# Fitting a Minibinder to the Ferric Uptake Regulation Protein

A surface that mixes loops, aromatic rings and acidic side chains poses a chemical problem: a binder must cover its nonpolar patches without stranding polar groups away from water. Here that surface belongs to the bacterial ferric uptake regulation protein, and the binder is a helical protein of 63 residues.

Target sequence: MSLPAVEVSQTPESKFREYLASRKTPQRFTDQKRVLVEHIFAQHEHFDAEQLIENLKAAKKRVSRATVYRTLSSLVDAGLLRRIELGSRTVFDHDYGYPAHDHLVCEQCGSMTEFQSEELEALLEKVSAQNQFRAESHTLVVRGVCSACNAARAARHRPVM

Starting binder: SVVPASERAAFMRLFYRWTQLVERGGSRADYRALLREVERAARRYGPRPFENLIRAVERRLAQ

In silico complex, binder last:
Amino acid sequence: MSLPAVEVSQTPESKFREYLASRKTPQRFTDQKRVLVEHIFAQHEHFDAEQLIENLKAAKKRVSRATVYRTLSSLVDAGLLRRIELGSRTVFDHDYGYPAHDHLVCEQCGSMTEFQSEELEALLEKVSAQNQFRAESHTLVVRGVCSACNAARAARHRPVM
Amino acid sequence: SVVPASERAAFMRLFYRWTQLVERGGSRADYRALLREVERAARRYGPRPFENLIRAVERRLAQ
């Protein structure tokens, strides 16, 4: 059984409002949070916090750095963003409503390749069942060298006739 | 299998349109147009990534 995609029954904004209201100390859905949610979920690419801050500034949106970092953390806790650790950098992406997928990361150029494998999902399900564990999600990052970087290394060692 | 970048981009664009119709209001014609585009994407890339979005749009049309 594949890990399920998140059901698309409500918007990211609606789901985030629910999350904030459900906290032990309920939090307000402020205009700055609304601007962040709109900007984040209009994008298709991975991003880091500093790039998001720069993009908001370029779009003339007034959102403090502190609000950006707090809101990103809250969105991760709400299950609306995924945090991906890439050595010394942290990037975010969103997969709300999109089928689960994993990443190959090139340590030389930083490229990220998304993949999905039924065999991997079956293995994780088997391991989970063997331990009476109900898996709800997983995160897998495979580190290595991409095909382009491998080709560049091979070209540097090209044989002489 | 490698997930094509174009498939994810198509999903995200259509998903964003759905969120805007829900949050700002949309006509039945708006939802029908969106459904056609999501169904087209499902034919191009396969149904799996788009099934939940198709159902979400259909739920709005049924209301």

All structures and binding changes described here are computational predictions, not experimental observations. Each variant is built on, and compared with, the best design so far, called the incumbent. Residues belong to the binder unless marked as the target's.

## 1. Arg24Glu and Arg48Asn

Arg24 grazes target Glu38, and Arg48 grazes target Ser2 and Pro99. With both replaced, predicted binding comes out far weaker than for the starting design. No reliable pose emerges, though removing positive charge may be costly beside an acidic surface.

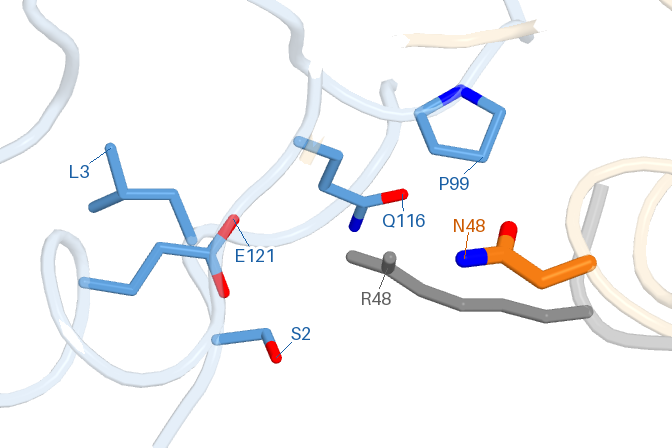
Arg48Asn, overlaid on the incumbent's pose, with the old side chain gray, the new one orange, and target residues including Ser2, Pro99 and Glu121 blue. These views use one predicted model apiece and draw its polar contacts as dashes; only those that persist from model to model count as bonds in the text.

## 2. Ser1Gln, Glu7Arg, Met12Arg and Trp18Tyr

Ser1 and Glu7 hydrogen-bond to target Gln116 and Tyr98, respectively. Met12 rests on target His44 and His94, and Trp18 on target Val8, Gln10 and Thr11. Together, these changes are predicted to disfavor binding. The binder's placement becomes uncertain, leaving the cause unresolved.

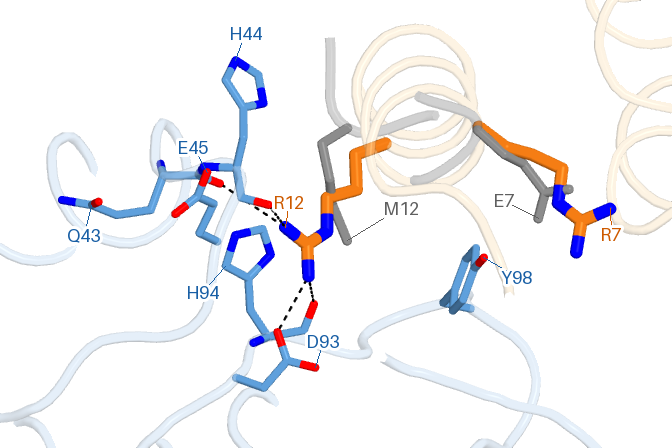
Met12Arg and Glu7Arg, with target His44, His94 and Tyr98.

## 3. Arg8Glu, Trp18Val and Glu23Asn

In helix 1, Arg8 forms salt bridges with target Asp93 and Glu114, while Trp18 and Glu23 meet target Thr11. The modelled complex is likely far looser, and its geometry is unreliable. Repulsion between Glu8 and the target's carboxylates is a plausible contributor.

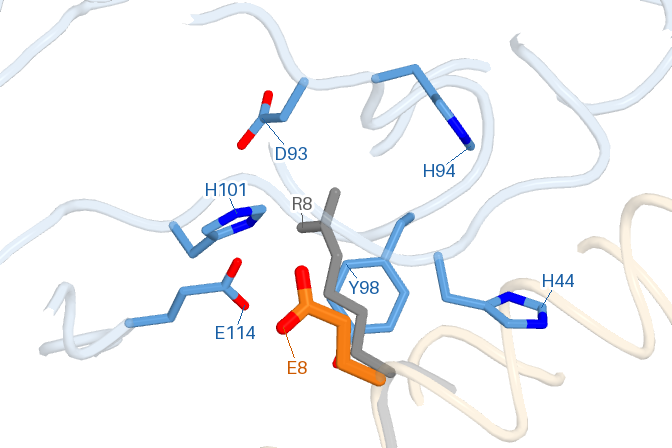
Arg8Glu, overlaid on the incumbent's pose, with target Asp93 and Glu114.

## 4. Arg8Ser and Phe11Met

Arg8 pairs with the target's acids, and Phe11 lies against target Gly97 and Tyr98. This variant is predicted to bind far more loosely, with no dependable pose. Serine probably cannot reach those acids, and methionine lacks a flat ring to lay against the loop.

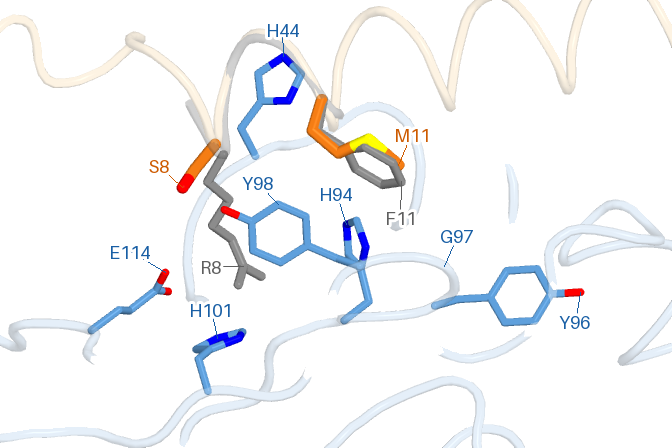
Arg8Ser and Phe11Met, overlaid on the incumbent's pose, with target Gly97, Tyr98 and Glu114.

## 5. Tyr16Gln, Arg48Tyr and Ala56Tyr

Tyr16 covers target Phe41 and Ala42. In helix 3, Arg48 brushes target Pro99 and Ala56 meets target Val8. Taken together, the changes appear in the model to disfavor binding strongly. No clear pose results; lost aromatic packing at 16 or crowding at 56 could contribute.

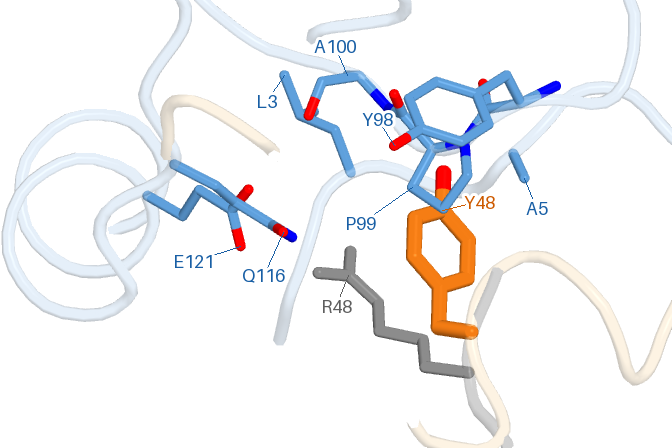
Arg48Tyr, overlaid on the incumbent's pose, with target Tyr98 and Pro99.

## 6. Val2Ala and Asn52Tyr

Val2 touches target Thr113, while Asn52 hydrogen-bonds to the backbone of target Val6. For this pair, the model expects binding to fall.

Ala2 makes only glancing contact. Tyr52 leans on target Ala5 and Pro99 but loses the hydrogen bond, and Trp18 leaves target Gln10 and Thr11. The new packing apparently fails to repay these losses.

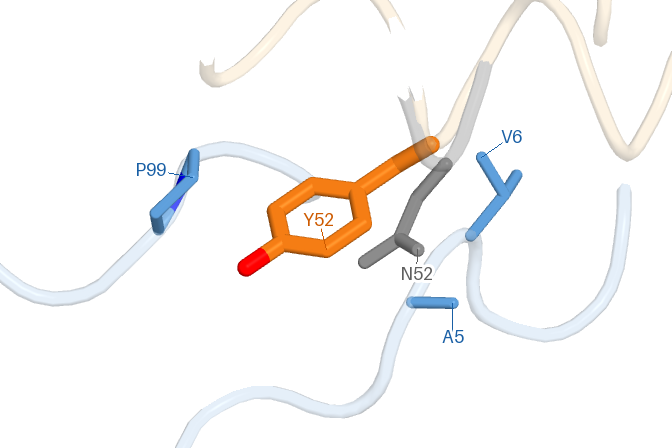
Asn52Tyr, with the old binder overlaid on the new pose, beside target Ala5, Val6 and Pro99.

## 7. Val3Ile and Met12Ser

Val3, in the N-terminal loop, sits against target Tyr98, Glu114 and Phe115; Met12 contacts target His44 and His94. With these changes, predicted binding comes out stronger, and this variant replaces the starting design as incumbent.

Ile3 keeps a backbone hydrogen bond to target Glu114 and also reaches target His101 and Gln116. Ser12 still touches target His44. Elsewhere, Arg48 and Arg59 gain salt bridges to target Glu121 and Glu7, respectively. Either change might help the binder settle against the surface.

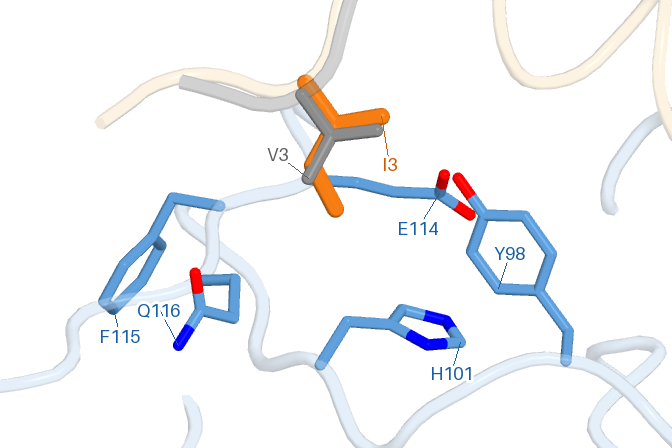
Val3Ile, with target His101, Glu114, Phe115 and Gln116.

## 8. Val2Ile, Phe15Tyr and Arg59Gln

Val2 touches target Thr113, Phe15 nestles among target Val8, Pro12 and Tyr96, and Arg59 pairs with target Glu7. These interface changes are predicted to disfavor binding strongly.

Ile2 keeps its contact, Tyr15 exchanges target Pro12 for target Gly97, and Gln59 disengages. Arg8 also loses its bridge to target Asp93. Both the lost charge pairs and a hydroxyl in a largely nonpolar niche could be costly.

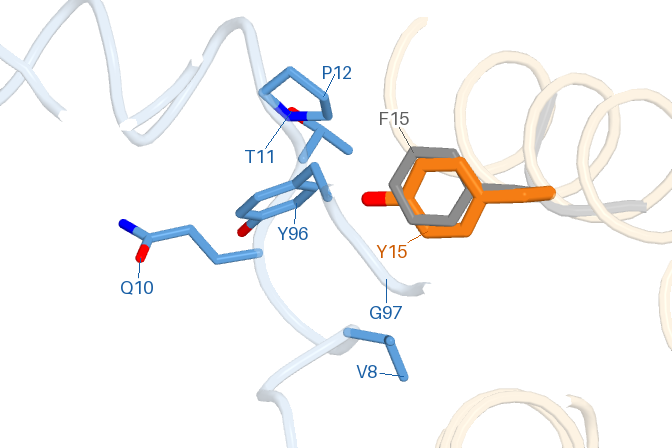
Phe15Tyr, with target Val8, Pro12, Tyr96 and Gly97.

## 9. Arg8His, Tyr16Phe, Thr19Ser and Tyr45Phe

Arg8 bridges target Asp93 and Glu114, Tyr16 covers target Phe41 and Ala42, and Thr19 meets target Thr11. Tyr45, in helix 2, has no lasting target contact. The modelled complex is likely tighter, and all four changes carry forward.

His8 hydrogen-bonds to target Glu114 and the backbone of target His94, preserving polar contact without the salt bridges. Phe16 and Ser19 keep their predecessors' partners, and Phe45 stays off the interface. These contacts do not clearly explain the gain.

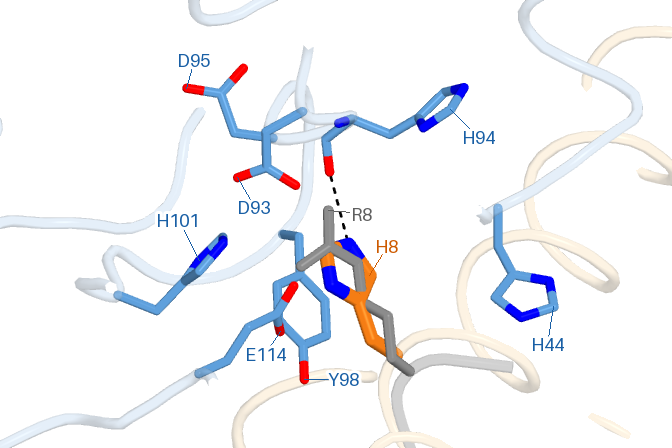
Arg8His, with target Asp93, His94, Tyr98 and Glu114.

## 10. Ile3Met, Glu7Trp and Phe11Glu

Ile3 lies against target His101, Glu114 and Phe115. Glu7 hydrogen-bonds to target Tyr98, which Phe11 also touches. This variant is predicted to bind far more loosely than the incumbent. It cannot be placed reliably, but burying a carboxylate where the Phe11 ring sat is a likely penalty.

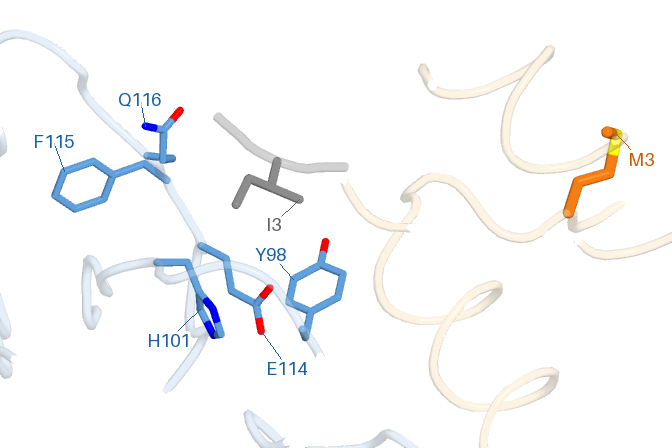
Ile3Met, overlaid on the incumbent's pose, with target His101, Glu114 and Phe115.

## 11. Glu7Arg and Phe16Ala

Glu7 bonds to target Tyr98, and Phe16 covers target Phe41 and Ala42. Taken as a pair, these changes appear to disfavor binding in the model. Arg7 retains the hydrogen bond, whereas Ala16 scarcely reaches the target helix, so the missing ring is the likelier cause.

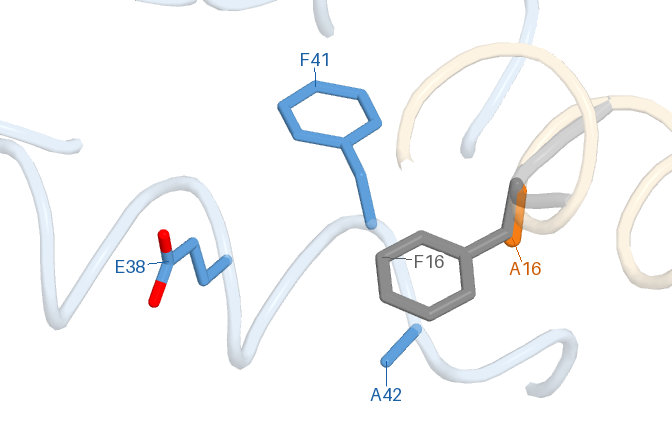
Phe16Ala, with target Glu38, Phe41 and Ala42.

## 12. Ile3Ser and His8Arg

Ile3 lies along the target strand at Glu114 and Phe115, and His8 hydrogen-bonds to target His94 and Glu114. For these changes, the model expects binding roughly to hold, so the incumbent stays.

Ser3 lets go of the target, and Ser1 and Val2 lose their contacts too. Arg8 regains salt bridges to target Asp93 and Glu114, while Ser12 gains hydrogen bonds to target Gln43 and Tyr98. The gains and losses may cancel.

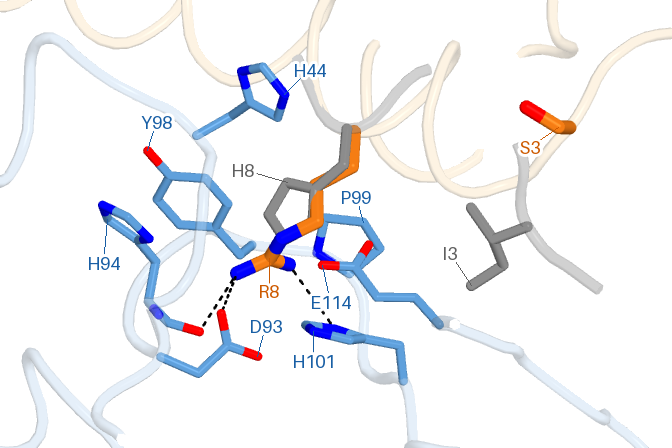
His8Arg and Ile3Ser, with target Asp93, His101 and Glu114.

## 13. Ile3Val, Glu7Leu and His8Arg

Ile3 and His8 both engage target Glu114, and Glu7 bonds to target Tyr98. With these changes, predicted binding comes out stronger, making this variant the incumbent.

Val3 keeps the backbone hydrogen bond to target Glu114, and Arg8 forms a salt bridge with that residue's side chain. Leu7 gives up the bond to target Tyr98 and joins Val3 against target Leu3. Unlike variant 12, this one restores arginine while retaining the strand contact, which, with the new nonpolar packing, may explain the gain.

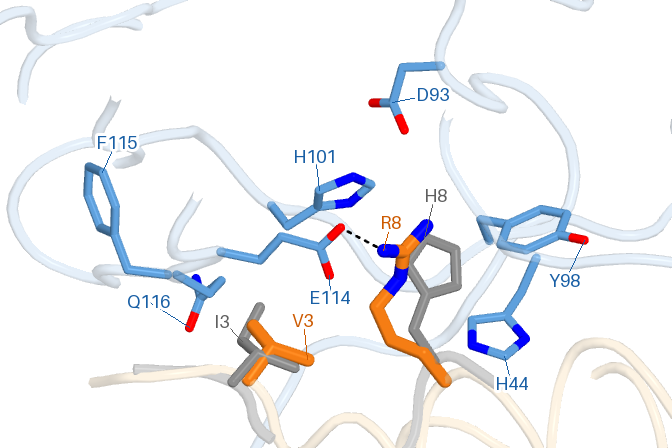
Ile3Val and His8Arg, with target Tyr98, Glu114 and Phe115.

## 14. Arg48Trp and Leu53Ile

Arg48 now rests on target Leu3 and Pro4, while Leu53 skims target Val8. These helix 3 changes are predicted to disfavor binding strongly.

Trp48 lies instead on target Tyr98, Pro99 and Gln116, and Ile53 makes no persistent contact. Val3 and Leu7 both lose target Leu3, suggesting that packing around the target's N-terminal segment is disrupted.

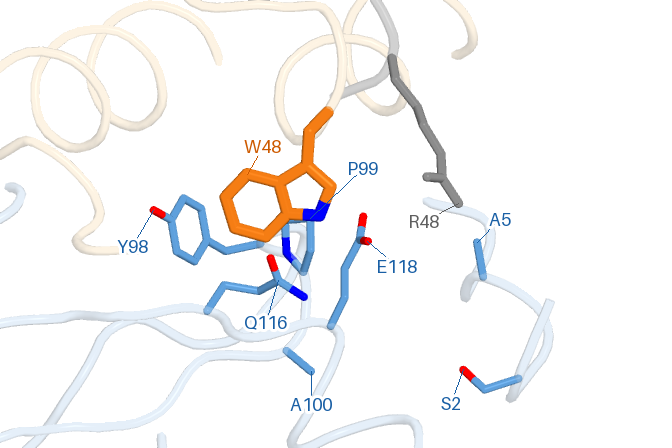
Arg48Trp, with target Tyr98, Pro99 and Gln116.

## 15. Phe15Asn and Ala33Arg

Phe15 sits among target Val8, Pro12, Tyr96 and Gly97; Ala33, in helix 2, is off the interface. The modelled complex is likely far looser, with no trustworthy pose. A small polar amide probably cannot replace a ring that spans separate segments of the target.

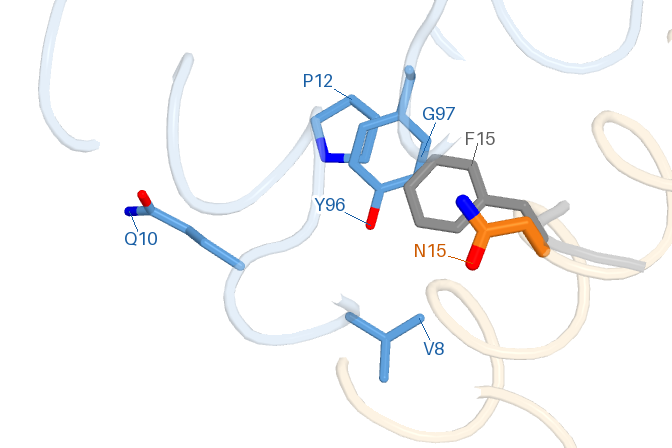
Phe15Asn, overlaid on the incumbent's pose, with target Val8, Pro12 and Tyr96.

## 16. Phe15Tyr and Val22His

Phe15 occupies the same niche, and Val22 touches target Thr11. This variant is predicted to bind far more loosely, and its placement is uncertain. The echo of variant 8 suggests that the niche tolerates a hydroxyl poorly, although neither variant isolates that change.

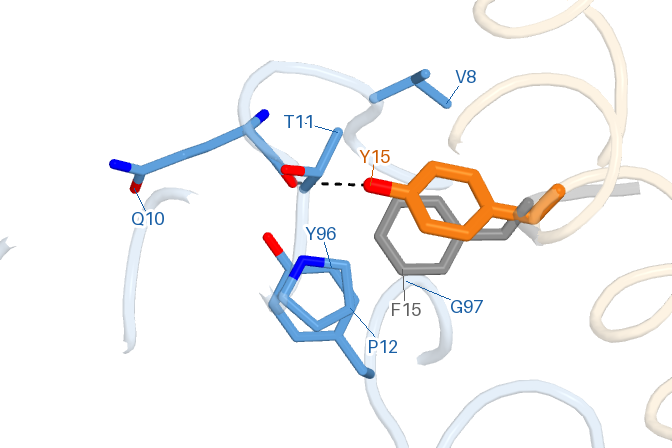
Phe15Tyr, overlaid on the incumbent's pose, with target Val8, Pro12, Tyr96 and Gly97.

## What this target wants from a binder

Variant 13 is the best design, with a confidently modelled interface and predicted binding far stronger than at the start. It retains Glu7Leu, Met12Ser, Tyr16Phe, Thr19Ser and Tyr45Phe; positions 3 and 8 are back to their original residues.

Final binder: SVVPASLRAAFSRLFFRWSQLVERGGSRADYRALLREVERAARRFGPRPFENLIRAVERRLAQ

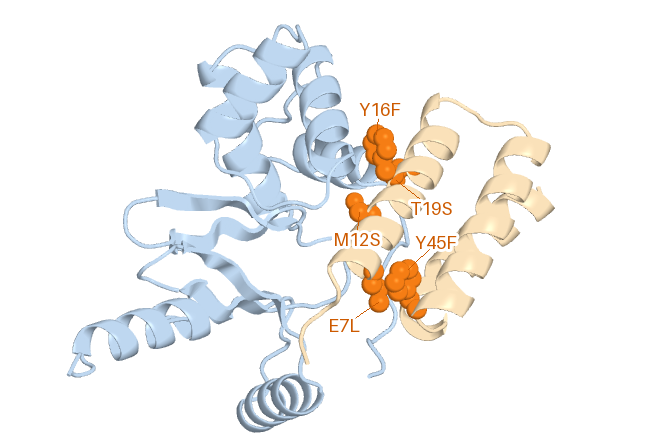
The final complex, with the target pale blue, the binder pale orange, and side chains that differ from the start as orange spheres.

Because every variant combines changes, preferences at single positions remain inferences. The predictions favor an aromatic face on helix 1: Phe11 against target Val6, Val8, Gly97 and Pro99, Phe15 among target Val8, Pro12 and Tyr96, and Phe16 over target Phe41 and Ala42.

Beside that face, they favor arginine or histidine at position 8 as a polar partner for target Glu114, and valine or isoleucine at position 3, where the backbone bonds to the target strand. Leucine at 7 and a small serine at 12 suit this arrangement. In helix 3, they favor keeping Arg48 by the target's N-terminal segment and Asn52 bonded to the backbone of target Val6.

The predictions argue against removing the rings at 11, 15 or 16, adding a hydroxyl at 15, placing glutamate or serine at 8, and introducing bulky aromatics at 48, 52 or 56.